The target was an adhesin from Burkholderia, with this sequence: MSKTIFGDADNDHVTLNTATTIGLRSAYADFEKSEQDINNFEVSIYERKASNGEGVDGKDVIGVSFTAKLIPGMKGLGNANRLGKSINYVISPENGEILAIYLAR

The starting binder was a nanobody (VHH), numbered sequentially along its chain: EVQLVESGGGVVQPGRSLRLSCAASGFTISDYEMHWVRQAPGKGLEWIGNINIFGSTDYNPSLKSLVTISRDDSTNTLYLQMNSLRAEDTAIYYCARQDYSYGDFDYWGKGTLVTVSS

In silico complex, binder last:
């Protein structure tokens, strides 16, 4: 049975491995520097496998995305539709270090 | 030079499905948030949805059950699947790249026309 960064599937919980947990902590600490209200965001964790063509530089990565929620009754197209500016973190599956940050400037 | 070229539009009967393509060149589409937008005759631009660098999608709530955005990184191509098409889905459909610096779209395709007609 292949393992994922989420462990075994279950309806009532998800299990994160150590590198993912460290990466989430590091990403959140960096996100706090943006001074954005976390209540306006959803946090998503992704497994990106190089074998599926999803990696970075041919290597597996973990993704941590702070995605700004959509504004009800949207009036625009890009960030104007959202309650903030999303930030995406690329995380090492080896040790949880942040490898890259993708954000609006 | 960054380019986006939409294709796959045409005349289609109501109730049918259609898949549009957006071929990107001059950049890697998985490095950017990519969007689909449409403009019906006589109307303003309407946001359809987006796909982020990790492949996660968000959609205009009014269209969410009818559309799916996907991306093929090996061919650098963005897709829009549209189902249960109606006459009001007649529009020019555009793909666009989001500029992180300004939070708006810096490159657009020329569009592909979809006409839903009996």
């Amino acid at each position: 049975m292949s393992k994922t960064i989420f462990g075994d599937a279950d309806n009532d919980h998800v299990t994160l491995n150590t590198a993912t947990t460290i990466g989430l902590r590091s990403a959140y600490a960096d996100f706090e520097k943006s001074e954005q209200d976390i209540n306006n965001f959803e946090v998503s964790i992704y497994e990106r496998k190089a074998s599926n063509g999803e990696g970075v530089d041919g290597k597996d990565v973990i993704g941590v995305s702070f995605t700004a929620k959509l504004i009800p009754g949207m009036k625009g197209l890009g960030n104007a539709n959202r309650l903030g500016k999303s930030i995406n973190y690329v995380i090492s599956p080896e040790n949880g270090e942040i490898l890259a940050i993708y954000l609006a400037r | 030079e960054v380019q986006l070229v939409e294709s796959g539009g045409g005349v289609v009967q109501p109730g049918r499905s259609l898949r549009l393509s957006c071929a990107a060149s001059g950049f890697t589409i998985s490095d950017y948030e990519m969007h689909w937008v449409r403009q019906a005759p006589g109307k303003g631009l309407e946001w359809i949805g987006n796909i982020n660098i990790f492949g996660s999608t968000d959609y205009n709530p009014s269209l969410k059950s009818l559309v799916t955005i996907s991306r093929d990184d090996s061919t650098n191509t963005l897709y829009l699947q549209m189902n249960s098409l109606r006459a009001e889905d007649t529009a020019i459909y555009y793909c666009a790249r989001q500029d992180y610096s300004y939070g708006d779209f810096d490159y657009w395709g020329k569009g592909t026309l979809v006409t839903v007609s009996s």

Nothing here was measured in an experiment; all structures and effects on binding are computational predictions.

## Step 1: Positions 31, 100, 103 and 105

Changing binder Asp31 to Trp, Tyr100 to Val, Gly103 to His and Phe105 to Met was predicted to diminish binding greatly. In CDR3, Tyr100 had rested against target Leu103 and shared a backbone hydrogen bond with target Arg105, while Phe105 had covered target Leu77 and Gly78. Losing both rings may have loosened that packing, but the variant could not be placed reliably. The starting design remained the template, the best design so far.

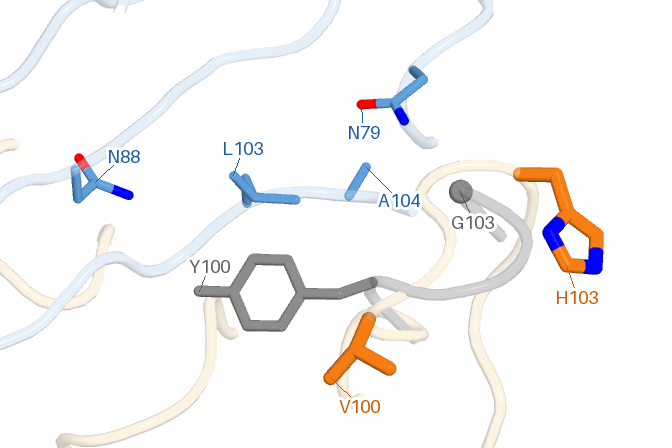
Tyr100 to Val and Gly103 to His, overlaid on the earlier pose near target Asn79 and Leu103, with old side chains gray, new ones orange and target residues blue. Only one of the repeated predictions is pictured each time, with dashes for its possible hydrogen bonds; only those that persist from model to model count as bonds in the text.

## Step 2: Positions 54, 58, 100 and 103

Predicted binding diminished sharply with binder Phe54 to His, Asp58 to Trp, Tyr100 to Ala and Gly103 to Ser. In CDR2, Phe54 had nestled among target Tyr46, Arg48, Gly63, Asn88 and Val90, and Asp58 had formed a salt bridge with target Arg82. Histidine is more polar than phenylalanine, and tryptophan has no charge to pair with arginine. Either could have mattered, though no dependable pose emerged.

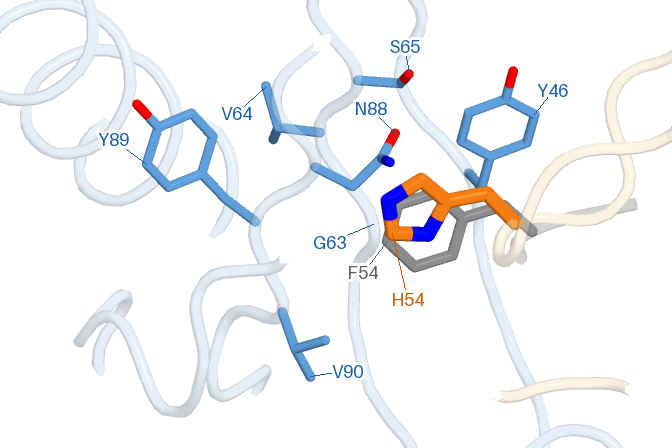
Phe54 to His, overlaid on the earlier pose among target Tyr46, Gly63, Asn88 and Val90.

## Step 3: Positions 31, 54, 56 and 105

The binder replacements Asp31 to Phe, Phe54 to Ser, Ser56 to Ile and Phe105 to Ala were predicted to diminish binding severely. They removed the rings lying against target Val90 and Leu77, along with the Ser56 hydroxyl at a hydrogen bond to target Tyr46. The new contacts were uncertain, but serine and alanine were probably too small to stand in for phenylalanine.

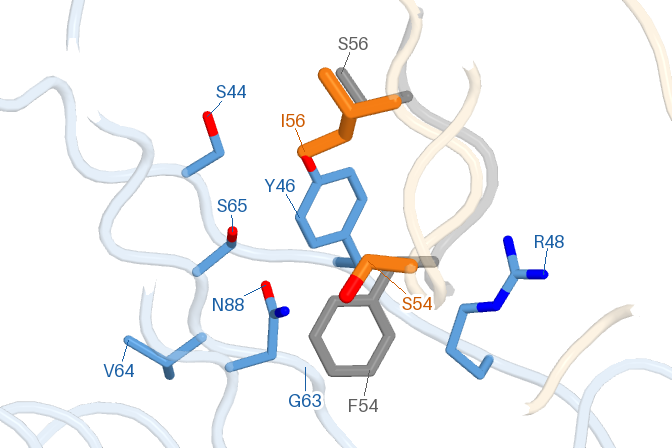
Phe54 to Ser and Ser56 to Ile, overlaid on the earlier pose beside target Tyr46, Arg48 and Asn88.

## Step 4: Positions 56, 100, 101 and 103

Together, binder Ser56 to Val, Tyr100 to Phe, Ser101 to Asp and Gly103 to Glu diminished predicted binding. Ser101 had only grazed target Arg105, and Gly103 had lain loosely by target Gly78 and Asn79. Acidic groups are costly to withdraw from water without a well-placed partner, which may have contributed, but the pose was too uncertain to tell.

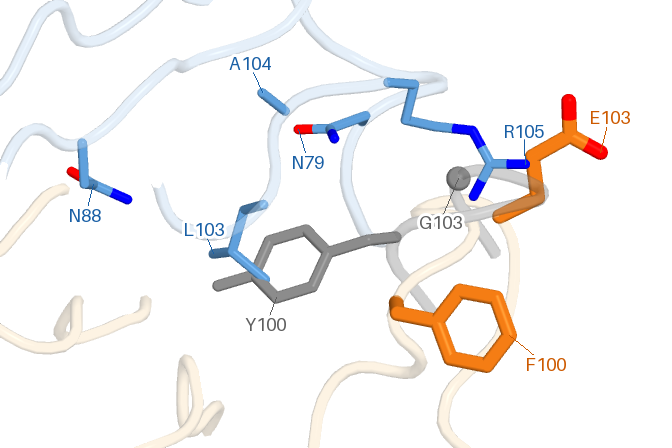
Tyr100 to Phe and Gly103 to Glu near target Asn79, Leu103 and Arg105.

## Step 5: Positions 31, 52, 56 and 98

A binder carrying Asp31 to Asn, Asn52 to Lys, Ser56 to Gly and Gln98 to Leu showed diminished predicted binding. Lys52 reached target Thr67 but brought a positive charge close to target Arg82, which lost its hydrogen bond with binder Asn50. The hydrogen bonds from Ser56 to target Tyr46 and from Gln98 to target Asn79 also disappeared. Charge repulsion was a plausible cause, though it was not tested alone.

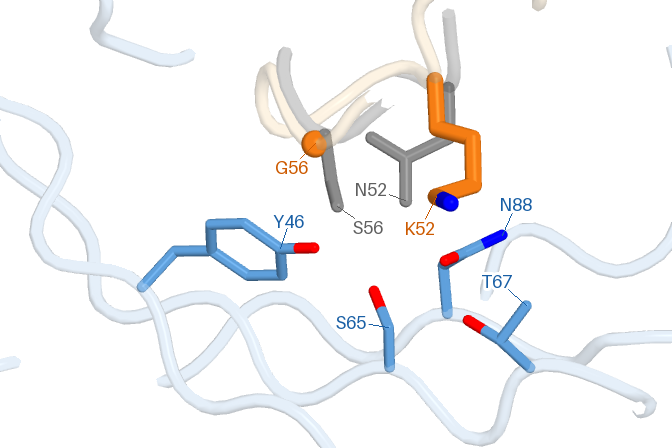
Asn52 to Lys and Ser56 to Gly beside target Tyr46, Ser65, Thr67 and Asn88.

## Step 6: Position 56

On its own, binder Ser56 to Gly was predicted to boost binding. Glycine gave up the hydrogen bond and most of the contact with target Tyr46, yet binder Phe54 gained packing against target Tyr89, and binder Pro61 against target Leu70. A smaller, more flexible residue may have let CDR2 settle better. This also suggested that the loss in step 5 had involved the other replacements. The Gly56 variant became the template.

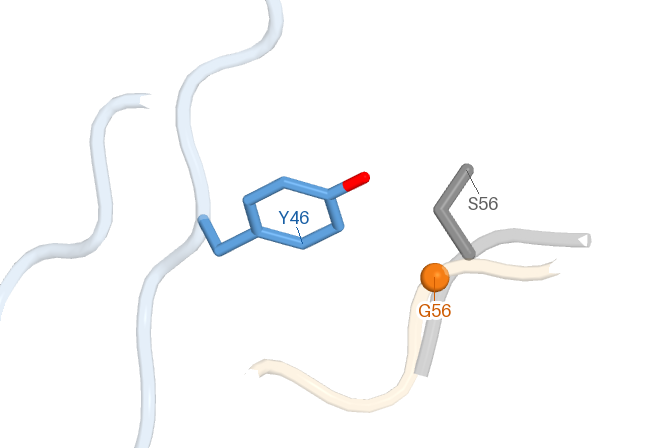
Ser56 to Gly next to target Tyr46.

## Step 7: Positions 56, 97, 103 and 105

Binder Gly56 to Pro, Arg97 to Tyr, Gly103 to Glu and Phe105 to Ile greatly diminished computed binding. Of the old residues, only Phe105 had made substantial contact, with target Leu77 and Gly78. No trustworthy pose was found. Besides removing that ring, the replacements may have reshaped the loops, since proline restricts a backbone that glycine leaves free.

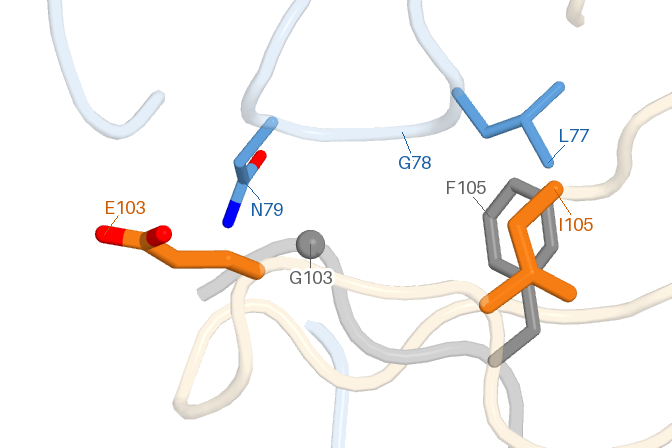
Phe105 to Ile and Gly103 to Glu by target Leu77, Gly78 and Asn79.

## Step 8: Positions 31, 98, 100 and 102

A boost in predicted binding followed binder Asp31 to Tyr, Gln98 to Leu, Tyr100 to Gln and Tyr102 to Ser. Position 98 traded a hydrogen bond with target Asn79 for packing against target Ala104 and Arg105, whose methyl group and aliphatic stem could suit leucine. Position 100 shifted from target Leu103 and Ala104 to target Tyr102. Binder Tyr31 and Ser102 made little or no contact.

In the framework, Leu45 and Trp47 gained backbone hydrogen bonds with target Leu77 and Gly76, respectively, although some packing on target Leu70, Met74 and Leu77 was lost. No single replacement could take the credit, and all four entered the template.

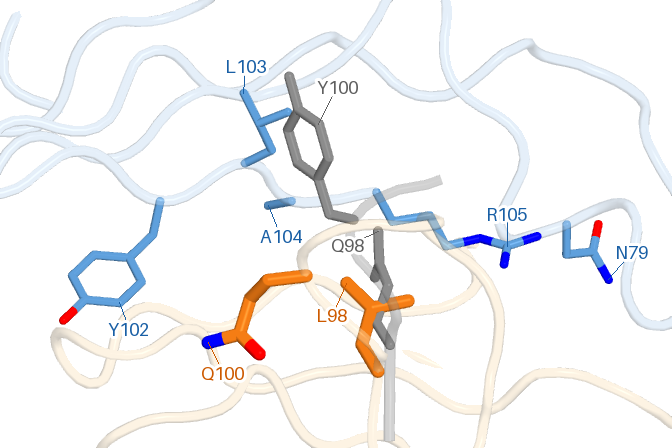
Tyr100 to Gln and Gln98 to Leu with target Asn79, Tyr102, Ala104 and Arg105.

## Step 9: Positions 33, 52, 53 and 54

Binder Glu33 to Asp, Asn52 to Phe, Ile53 to Phe and Phe54 to Leu were predicted to diminish binding steeply. Ile53 had leaned on target Asn88 and Tyr102, beside the broad patch covered by binder Phe54. The new rings may have crowded CDR2 while leucine covered that patch less well, but there was no reliable pose to check this against.

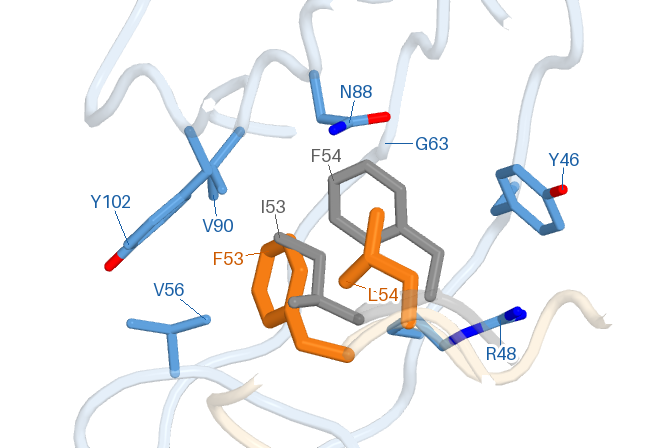
Phe54 to Leu and Ile53 to Phe among target Tyr46, Asn88, Val90 and Tyr102.

## Step 10: Positions 50, 53, 59 and 103

Combining binder Asn50 to Gln, Ile53 to Leu, Tyr59 to Leu and Gly103 to Ala was predicted to boost binding. The longer Gln50 kept the hydrogen bond to target Arg82 and also reached the backbone of target Arg105. Binder Glu33 and the backbone of binder Ala103 formed hydrogen bonds with that same residue, while contacts at positions 53 and 59 stayed as before.

This polar network around the end of the target chain may have outweighed the loss of the framework hydrogen bonds gained in step 8. The variant became the template.

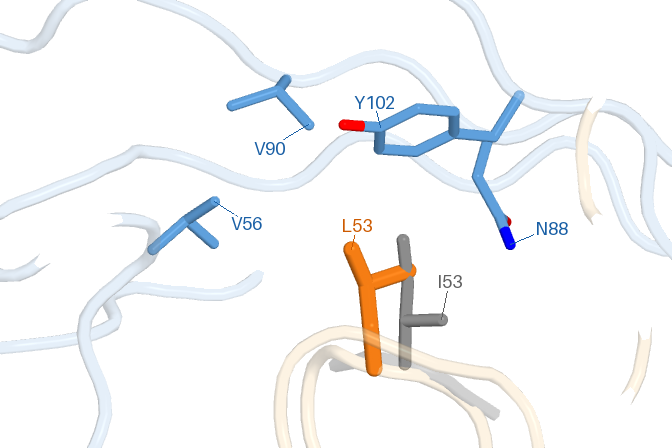
Ile53 to Leu near target Val56, Asn88, Val90 and Tyr102.

## Step 11: Position 100

Reverting binder Gln100 to Tyr sharply diminished predicted binding. Glutamine had lain against target Tyr102 while its backbone bonded to that of target Leu103. Tyrosine spread across target Tyr102, Leu103 and Ala104 but lost that hydrogen bond, and binder Glu33 and Gln50 lost theirs to the target Arg105 backbone. In this template, the bulky ring apparently gained packing at the expense of the polar network.

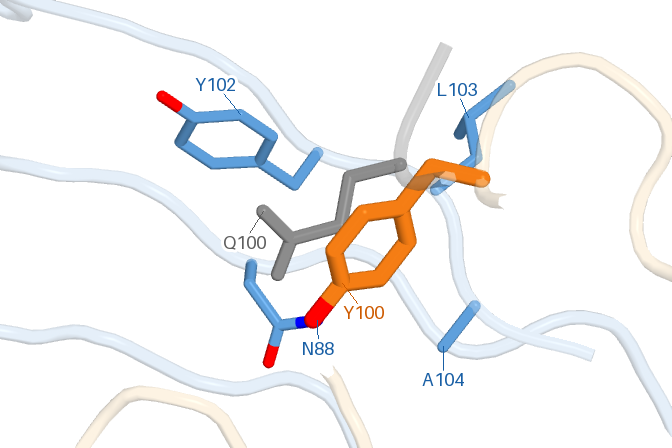
Gln100 to Tyr against target Tyr102, Leu103 and Ala104.

## Step 12: Position 103

With binder Ala103 to Gln, binding was predicted to diminish greatly. Glutamine bonded to the backbone of target Leu103 and lay along target Ala104 and Arg105, and binder Asp73 gained a salt bridge with target Arg48. However, the hydrogen bonds from binder positions 33, 50 and 103 to target Arg105 vanished. The larger side chain probably displaced interactions worth more than those it added.

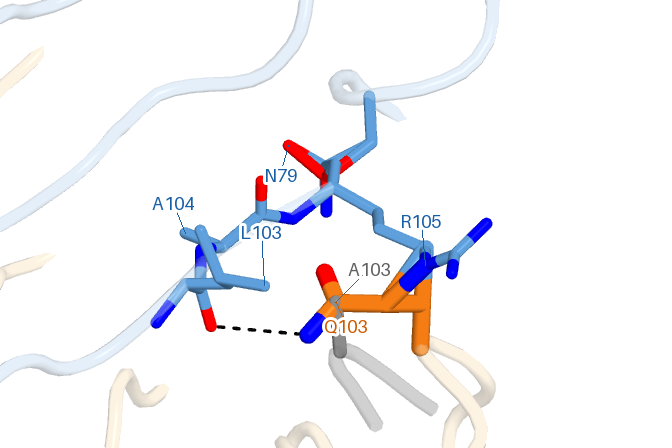
Ala103 to Gln beside target Leu103, Ala104 and Arg105.

## Step 13: Position 53

Returning binder Leu53 to Ile left predicted binding essentially unchanged. Both isomers rested on target Tyr102, although isoleucine lacked the contact with target Asn88. Either branched hydrophobic residue seemed acceptable, so the gain in step 10 probably came from the other replacements. The template kept Leu53.

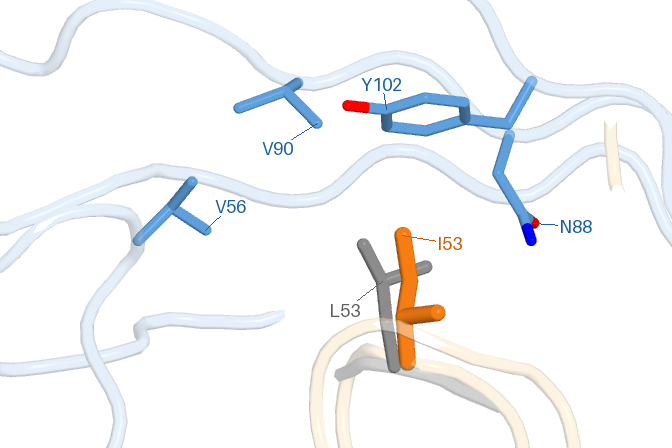
Leu53 to Ile near target Asn88 and Tyr102.

## Step 14: Positions 35, 55, 98 and 104

Modelled binding diminished severely after binder His35 to Phe, Gly55 to Leu, Leu98 to Ile and Asp104 to Pro. Phe35 and Leu55 found new contacts with target Gly78 and Glu54, respectively, but Ile98 did not reproduce the packing of leucine on target Ala104 and Arg105. Binder Glu33 also lost its hydrogen bond to target Arg105, and binder Val37 its contact with target Leu77. These losses may explain the result, though no one replacement could be blamed.

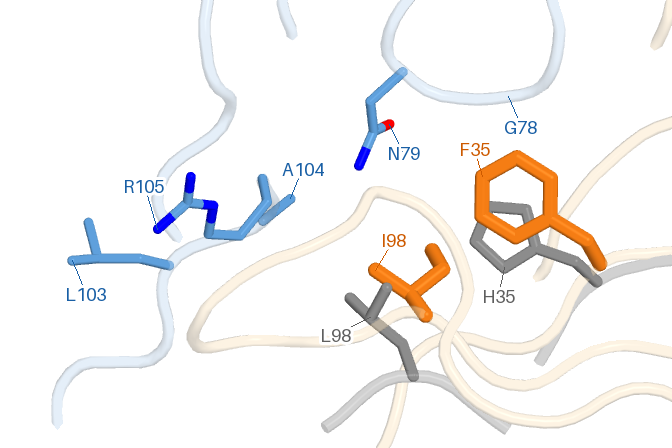
Leu98 to Ile and His35 to Phe with target Gly78, Asn79, Ala104 and Arg105.

## Step 15: Position 102

The single binder replacement Ser102 to Gly was predicted to diminish binding by a wide margin. Neither residue did more than brush the target, so their own contacts did not explain it. Nearby, binder Gln100 lost its backbone hydrogen bond with target Leu103, and binder Glu33 and Ala103 lost their bonds to target Arg105. Serine may have helped hold CDR3 in a shape that the more flexible glycine did not maintain.

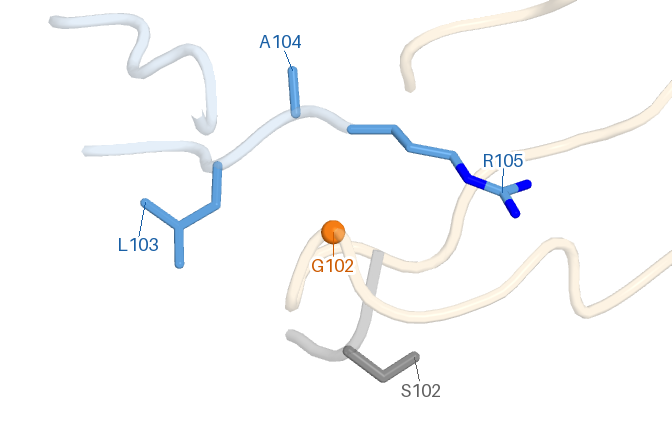
Ser102 to Gly, with the earlier binder overlaid on the new pose, near target Leu103, Ala104 and Arg105.

## Step 16: Positions 58, 59, 101 and 104

Binder Asp58 to Gln, Leu59 to Ile, Ser101 to Ile and Asp104 to Ser diminished predicted binding. Neutral Gln58 gave up the salt bridge with target Arg82 for packing on target Thr67 and Leu70 and a hydrogen bond to the backbone of target Ala68. Binder Gln50 also lost its bonds to target Arg82 and Arg105. The other replaced positions stayed peripheral, making the lost charge at 58 a likely but unproven cause.

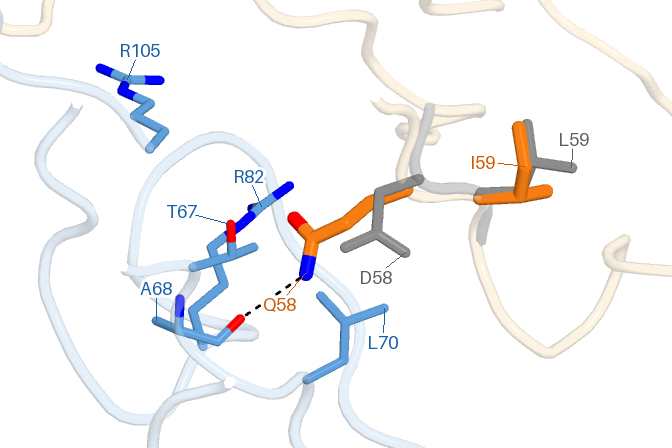
Asp58 to Gln and Leu59 to Ile near target Thr67, Ala68, Leu70 and Arg82.

## The final design and what the predictions favored

The best design was the template from step 10, with predicted binding far above that of the start. It carried Asp31 to Tyr, Asn50 to Gln, Ile53 to Leu, Ser56 to Gly, Tyr59 to Leu, Gln98 to Leu, Tyr100 to Gln, Tyr102 to Ser and Gly103 to Ala, and its interface was modelled with confidence.

Its sequence was: EVQLVESGGGVVQPGRSLRLSCAASGFTISYYEMHWVRQAPGKGLEWIGQINLFGGTDLNPSLKSLVTISRDDSTNTLYLQMNSLRAEDTAIYYCARLDQSSADFDYWGKGTLVTVSS

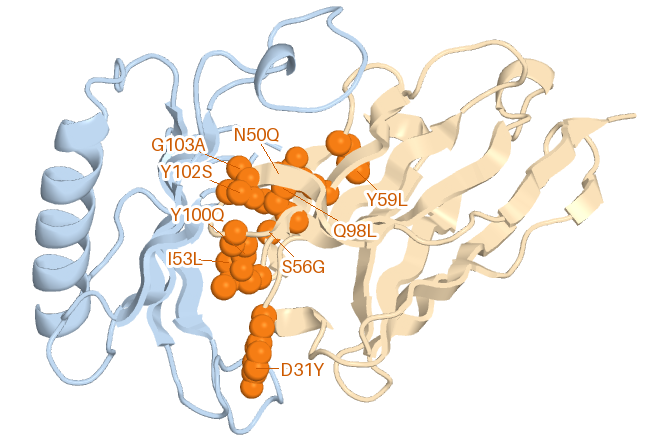
The final complex, with the target pale blue, the binder pale orange and side chains that differ from the start as orange spheres.

The predictions favored a binder that covered two patches with hydrophobic side chains. In CDR2, aromatic Phe54 lay among target Tyr46, Asn88 and Val90, with leucine or isoleucine at 53 against target Tyr102 and glycine preferred to serine at 56. Binder Val37, Leu45, Trp47, Phe105 and Trp108 surrounded target Leu77.

They also favored a precise polar fit. Acidic Asp58 and the Gln50 amide engaged target Arg82, while binder Glu33, Gln50 and the Ala103 backbone bonded to target Arg105. Alongside, binder Leu98 supplied nonpolar packing, Gln100 paired its backbone with target Leu103, and Ser102 seemed to support the loop.

The clearest things to avoid in this binder were tyrosine at 100, glycine at 102 and glutamine at 103, each of which alone disrupted the modelled network. Replacing Phe54, Phe105 or Asp58, or putting a positive charge near target Arg82, also fared poorly, though only in combinations. Overall, the predictions favored preserving the hydrogen bonds around target Leu103 and Arg105 over adding bulk there.